The binder covers a largely helical surface of 2-oxo-4-hydroxy-4-carboxy-5-ureidoimidazoline decarboxylase from Verrucomicrobiales, where exposed hydrophobic side chains lie among charged and polar ones, with a loop at one edge. The structures and binding effects described here are all computed predictions, not laboratory measurements.

Target sequence: MSLSQLNAAVDEDFVSVLGGIYEHSDWVPRRLVHQRPFSSAENLRLAMRQVVEQASDSEKLALIRAHPDLAGKLVKAGLLTRESTREQAGLGLDRLEEEEYDQFQNKNALYQEKFGFPFIICARMTTKRGVLIAFETRLGNSRENEISEALIQIHEIARLRLEDALQE

Starting minibinder, 65 residues: MSFSEKEIREYLAELLQFMYGLSEKKARKIVKKFVKENNLDLKEFLNKHAPRDLQEEVFKFYEEQ

Predicted starting complex, target first:
């Protein structure tokens, strides 16, 4: 769907098309329905980012917690959204051998135990080695820094998903 | 940090290949130049900064070549 078509769409179609940009967070495009028309894809991207940045702490945490674990049970079971499935498949996280799968489960568990939310990284902007390096370095951060880092990663995921969603 | 300097250089070379379609040989040359010209200790950098920051710096370095 083009930007022009999104600007002209009925409210629920606008929300539906953009509902996967921020994981399970269709409240983001829903808050933008009445700000149409958007003059560019970049202006739409920045508007969605701003909705998240101005959201309450509880809404930000809910957005973070809506994300699946990397290489988790839902990846293996094929129960992720289309967007999350494609992103993780790009790193081969759906095809891990048992030892490597266990490594990711252990790291996810350590991260979740320390911070109370899933480890989030933009898979399309890194490699499997980069994920492992990020796990190690980010486990050493404060919770406040990790919330900030998670939101940065979420905005990067959203940027790439929006690029894919907009046909010109 | 459990990753060696060599492993971190390999990570940066992988990123450049992934993002810019570079050959392994060219990516390794760019990483070597990046580390040398910025006088970087990659392990120390990652003890103090996010991997995202290092990623951004190597991308910026390549794009300015």
């Amino acid at each position: 769907m083009s930007l022009s078509q999104l600007n002209a769409a009925v409210d629920e179609d606008f929300v539906s098309v953009l509902g996967g940009i921020y994981e399970h967070s269709d409240w983001v495009p829903r808050r933008l329905v009445h700000q149409r028309p958007f003059s560019s894809a970049e202006n739409l991207r920045l508007a969605m980012r701003q909705v998240v940045e101005q959201a309450s702490d509880s809404e930000k945490l809910a957005l973070i917690r809506a994300h699946p674990d990397l290489a988790g049970k839902l990846v293996k079971a094929g129960l992720l959204t289309r967007e999350s499935t494609r992103e993780q498949a790009g790193l081969g996280l759906d095809r891990l051998e048992e030892e490597e799968y266990d490594q990711f489960q252990n790291k996810n568990a350590l991260y979740q135990e320390k911070f109370g939310f899933p480890f989030i990284i933009c898979a399309r902007m890194t490699t499997k080695r980069g994920v492992l390096i990020a796990f190690e370095t980010r486990l050493g951060n404060s919770r406040e820094n990790e919330i900030s880092e998670a939101l940065i990663q979420i905005h990067e995921i959203a940027r790439l998903r929006l690029e894919d969603a907009l046909q010109e | 940090m459990s990753f060696s300097e060599k492993e971190i250089r390999e990570y940066l070379a992988e990123l450049l290949q992934f993002m810019y379609g570079l050959s392994e040989k060219k990516a390794r040359k760019i990483v070597k130049k990046f580390v040398k010209e910025n006088n970087l200790d990659l392990k120390e950098f990652l003890n103090k900064h996010a991997p995202r920051d290092l990623q951004e710096e190597v991308f910026k370095f390549y794009e300015e070549q």

At the start, the binder's N-terminal loop lies against target L132, I133 and E136. Its helix 1 runs past target R129 and the loop from R124 to T127, while its helix 4 reaches target M125, A134, T137, E149 and I152. Each mutant is made from, and compared with, the best design so far, called the working design.

## F3Y and E14Q

With F3Y and E14Q together, the mutant ranks far worse. In the starting design, F3 of the N-terminal loop rests on target L132, I133 and E136, while E14 in helix 1 hydrogen-bonds to target T127 and forms a salt bridge with R129. The mutant has no reliably predicted placement. Either a hydroxyl near hydrophobic residues or the missing negative charge could be responsible, and neither mutation is kept.

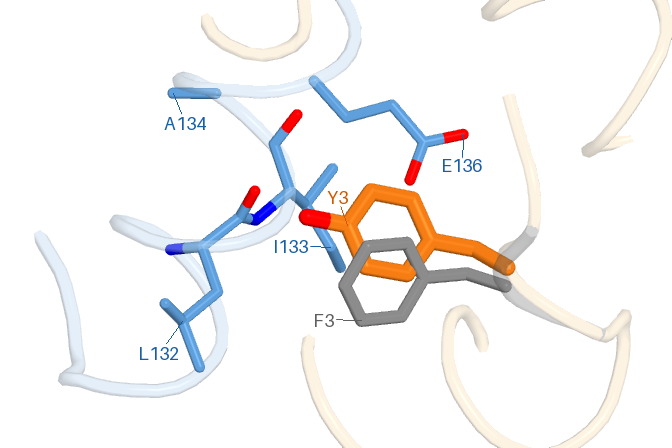
F3Y laid onto the earlier pose, with the old side chain in gray, the new one in orange, and target L132, I133, A134 and E136 in blue. Only one of the repeated predictions is pictured each time, with dashes for its possible hydrogen bonds; the text counts only contacts that most of the models share.

## Y11T and F59L

Combining Y11T with F59L also ranks far worse. Binder Y11, in helix 1, covers target R129, G130 and I133, whereas F59 in helix 4 only grazes target M125. Again no dependable pose emerges. Threonine's inability to cover as much surface as a ring is a plausible cause, but F59L may contribute.

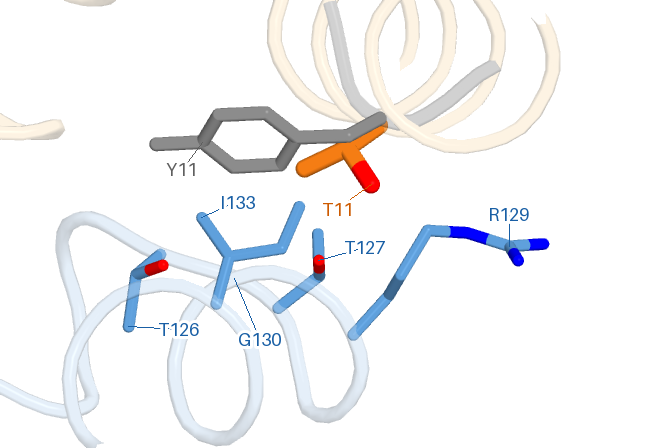
Y11T superimposed on the earlier pose, near target R129, G130 and I133.

## L46M

The single mutation L46M ranks far worse. L46, in binder helix 3, makes only marginal contact with target I133 and T137, yet the methionine version cannot be placed with confidence. Such light contacts do not explain the result; the branched leucine may help hold the binder's own helices in position.

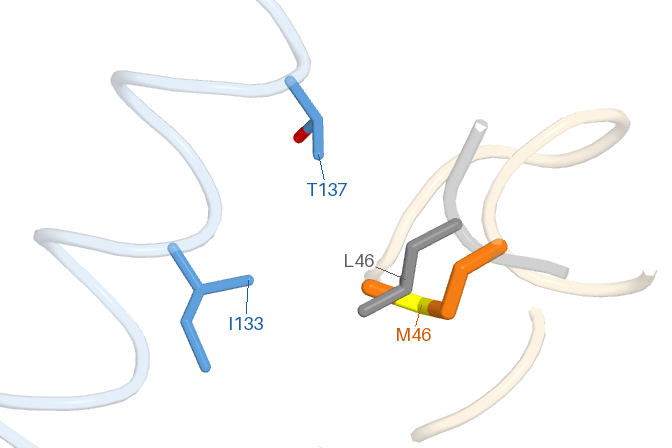
L46M beside target I133 and T137.

## M1L

M1L leaves the ranking about the same. At the tip of the binder's N-terminal loop, methionine and leucine both lean on target E136, so one nonpolar side chain appears to stand in for the other. The starting sequence remains the working design.

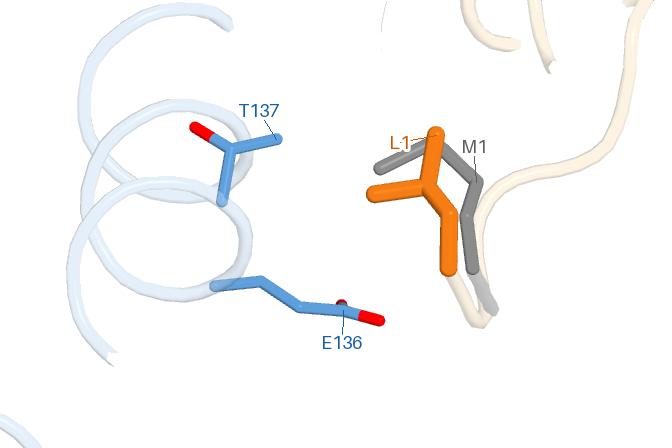
M1L with target E136 and T137.

## E14N

E14N gives a mutant that ranks far worse. Binder E14 engages target T127 and R129, but the asparagine lies against target K73 in a different pose. Shorter and uncharged, it cannot form the salt bridge, which suggests that the glutamate helps determine where the binder sits.

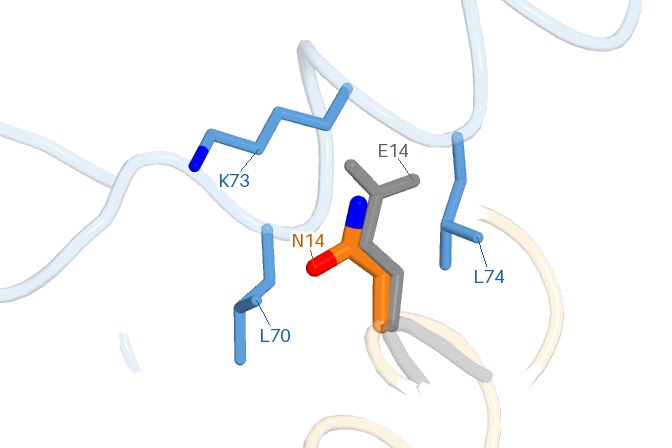
E14N with the old binder laid onto the new pose, near target L70, K73 and L74.

## E7D and A50Y

The pair E7D and A50Y ranks better, and both enter the working design. In the loop before binder helix 4, A50 scarcely reaches target E149. Tyrosine lies against target R138, N141 and E149 and hydrogen-bonds to N141, E146 and the backbone of N145. A ring with a polar tip seems well suited to this polar patch.

Position 7 in helix 1 stays peripheral, brushing target R129 and now I133. Elsewhere, binder E10 trades its salt bridge to target R129 for packing, and binder L15 loses its contact with target T126. Tyrosine is the likelier source of the gain, though this mutant does not isolate it.

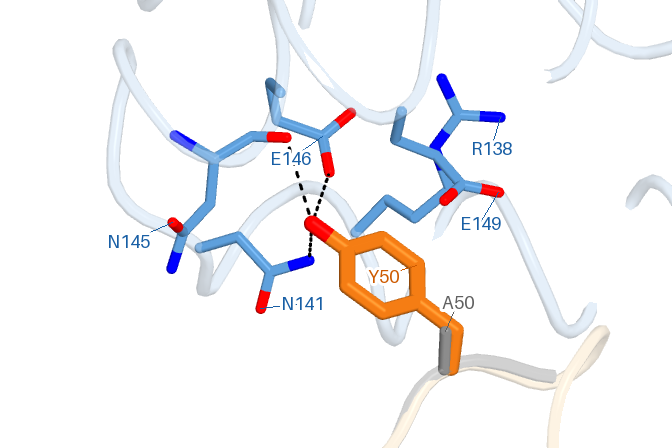
A50Y among target R138, N141, N145, E146 and E149.

## S2K and Y50S

S2K with Y50S ranks far worse. In the binder's N-terminal loop, lysine keeps the backbone hydrogen bond to target E136 but loses serine's side-chain bond, and it brings a positive charge near target K107. Serine at 50 holds none of tyrosine's contacts, presumably because its hydroxyl falls short. Both changes could be costly.

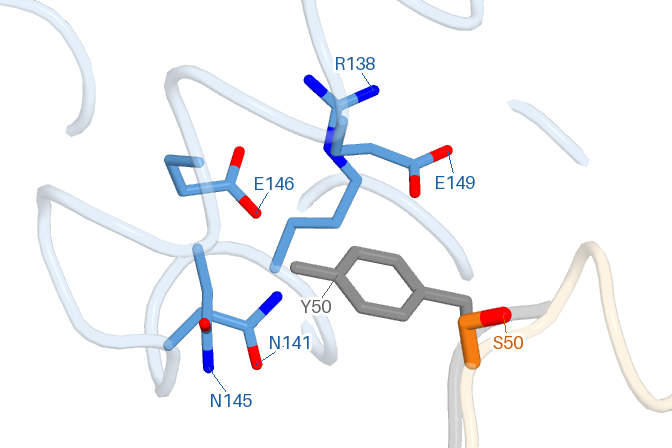
Y50S with target R138, N141, N145, E146 and E149.

## Y11W and F18E

Introducing Y11W and F18E, both in helix 1, makes the design rank better, and both are carried forward. Tryptophan covers the same target R129, G130 and I133 as tyrosine; its broader ring may suit the open surface over the glycine. Binder F18 by now only skims target R124 and M125, and E18 just reaches T127. Binder E10 regains its salt bridge to target R129, and L15 its packing against target T126. The credit cannot be divided between the mutations.

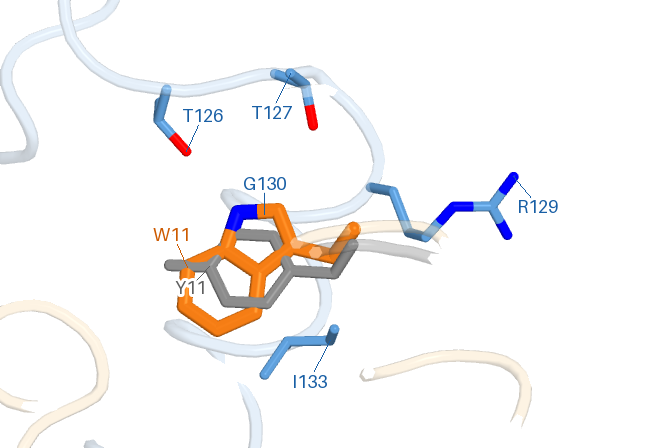
Y11W near target R129, G130 and I133.

## E14Q

On its own, E14Q ranks far worse. Glutamine retains the hydrogen bond and packing with target T127 but loses both the salt bridge and the packing with R129. Since the two side chains are nearly the same size, the comparison points to negative charge as the important property at binder position 14.

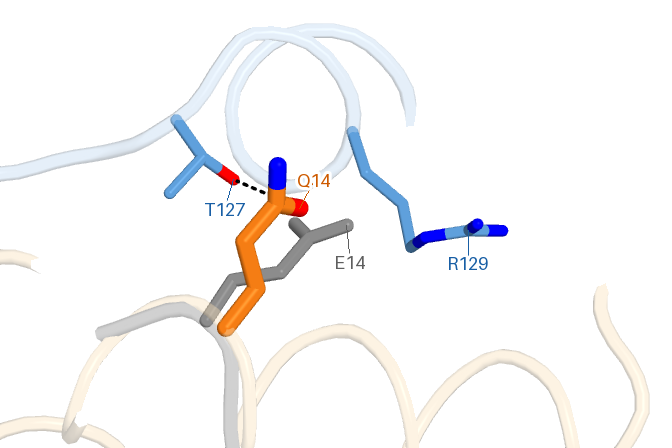
E14Q beside target T127 and R129.

## S2K and Y50G

The mutant carrying S2K and Y50G ranks worse. Binder K2 again approaches target K107, and it now touches E136 without either hydrogen bond. Glycine, lacking a side chain, makes no lasting contact where tyrosine lay. Target T137 also exchanges binder P51 for M1 as a neighbor. The drop is smaller than with S2K and Y50S, but the working design has changed in between, so glycine and serine cannot be compared directly.

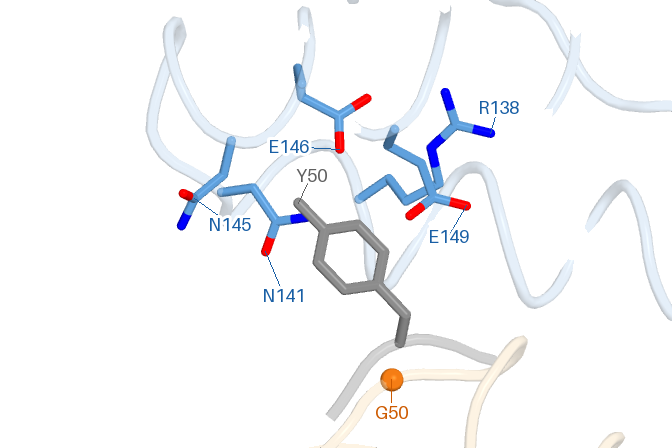
Y50G with target R138, N141, N145, E146 and E149.

## Q55R

Q55R ranks better and joins the working design. Glutamine in binder helix 4 hydrogen-bonds to the backbone of target M125. Arginine instead lies along M125 and forms a salt bridge with target E156. Its long chain and charged tip suit these two partners, apparently outweighing both the lost hydrogen bond and a new proximity between the negative charges of binder E56 and target E156.

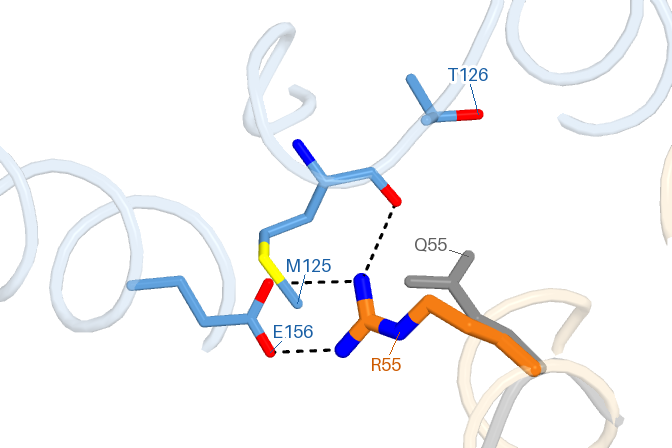
Q55R near target M125, T126 and E156.

## R52K

With R52K, the design ranks far worse. R52 in binder helix 4 forms a salt bridge with target E149 and rests against I152. Lysine keeps both interactions and adds packing with E149, so the contacts do not account for the drop. Arginine's flat guanidinium group may offer a geometry that lysine cannot reproduce.

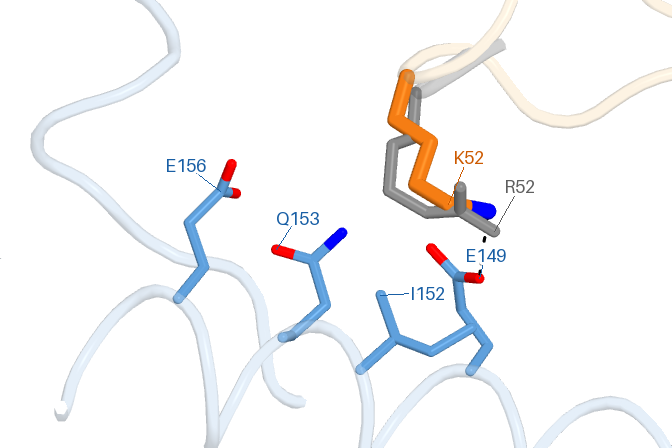
R52K with target E149, I152, Q153 and E156.

## D7E

The reversion D7E ranks about the same, so D7 stays. Aspartate in helix 1 lightly touches target R129 and I133, and glutamate only R129, while binder F3 shifts from target T137 toward L132. This indifference supports the inference that A50Y drove the gain it shared with E7D.

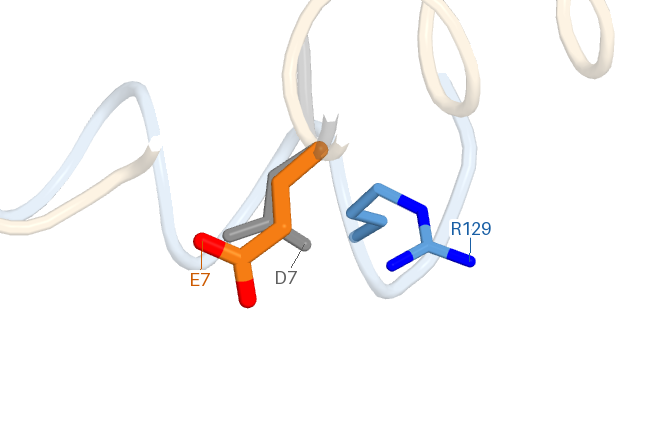
D7E beside target R129.

## F3R and E14Q

Together, F3R and E14Q rank far worse. Binder F3 normally sits on target I133, E136 and T137, and E14 holds target T127 and R129; the mutant yields no trustworthy pose. Because E14Q alone is already very damaging, this says little about arginine at position 3.

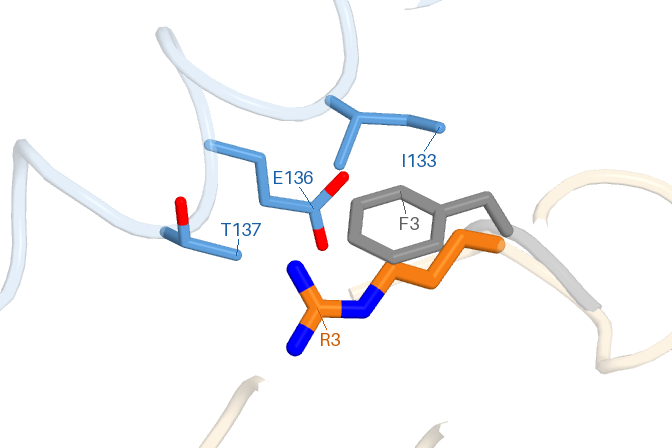
F3R laid onto the earlier pose, with target I133, E136 and T137.

## L15F

L15F ranks worse. Leucine in binder helix 1 fits against target T126, whereas phenylalanine contacts M125 instead. Both are hydrophobic, so the cost probably comes from shape, with the rigid ring fitting this target loop less well.

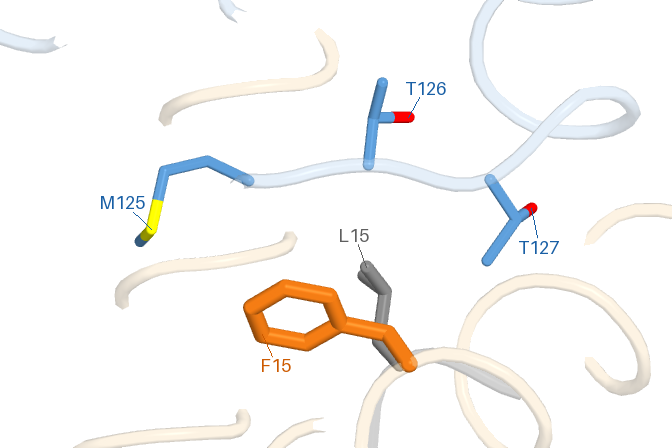
L15F alongside target M125, T126 and T127.

## R52S

The R52S mutant ranks far worse. Serine gives up the salt bridge to target E149 and the packing against I152, leaving only faint contact with E149 and Q153. Binder F3 also moves from target T137 toward L132. A short, neutral side chain seems unable to replace arginine here.

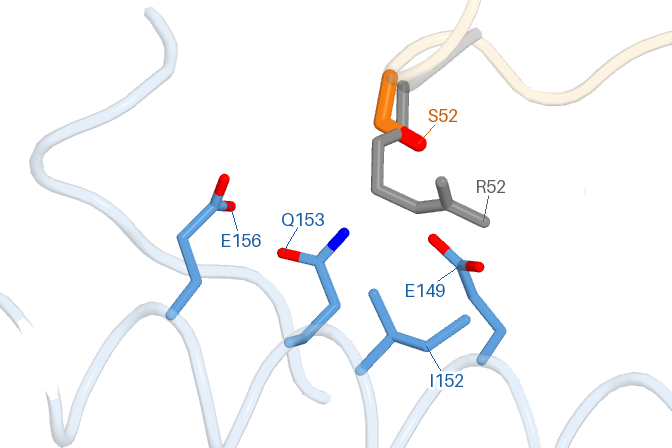
R52S with target E149, I152, Q153 and E156.

## M1D

M1D makes no appreciable difference to the ranking and is not adopted. The binder's first residue now only brushes target E136, as either methionine or aspartate. Tolerance of both leucine and an acid suggests that this terminus contributes little.

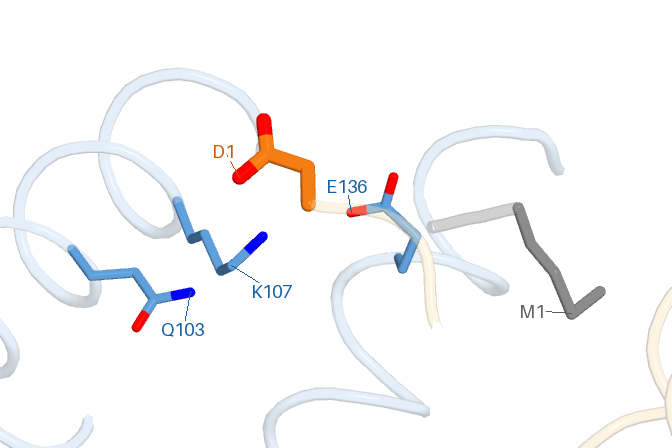
M1D with the old binder laid onto the new pose, near target Q103, K107 and E136.

## L15M and R52E

L15M paired with R52E ranks far worse. Methionine preserves leucine's contact with target T126. Glutamate at 52 hydrogen-bonds to target Q153 but sets a negative charge beside E149, where arginine had a salt bridge. Binder M19 also loses target M125, and binder E56 no longer lies close to target E156. Charge reversal is the likelier cause, given the other mutations at 52, although L15M is not tested alone.

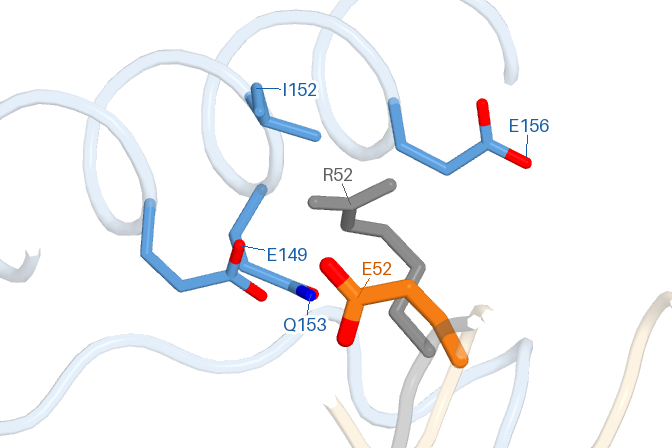
R52E with target E149, I152, Q153 and E156.

## The final design

The best design carries E7D, Y11W, F18E, A50Y and Q55R. It ranks far better than the start, and its interface is predicted with confidence.

Final sequence: MSFSEKDIREWLAELLQEMYGLSEKKARKIVKKFVKENNLDLKEFLNKHYPRDLREEVFKFYEEQ

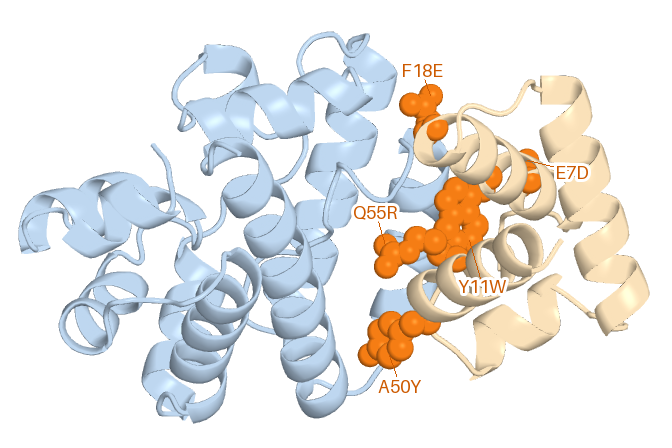
The whole final complex, with the target in pale blue, the binder in pale orange, and side chains that differ from the start as orange spheres.

The predictions favor a binder that matches this target's charges locally: glutamate at 14, accompanied by E10, facing target R129, and arginines at 52 and 55 facing target E149 and E156. They also favor tyrosine at 50 on the polar patch around target N141, and leucine at 15 against target T126. Aromatic residues at 3 and 11 around target I133, and serine at 2 beside target E136, belong to the favored interface, though none is tested alone. Binder positions 1 and 7 tolerate the substitutions tried.

For predicted binding, the changes to avoid are neutralizing E14, replacing R52 even with lysine, putting phenylalanine at 15 or methionine at 46, and shrinking Y50 while placing lysine at 2.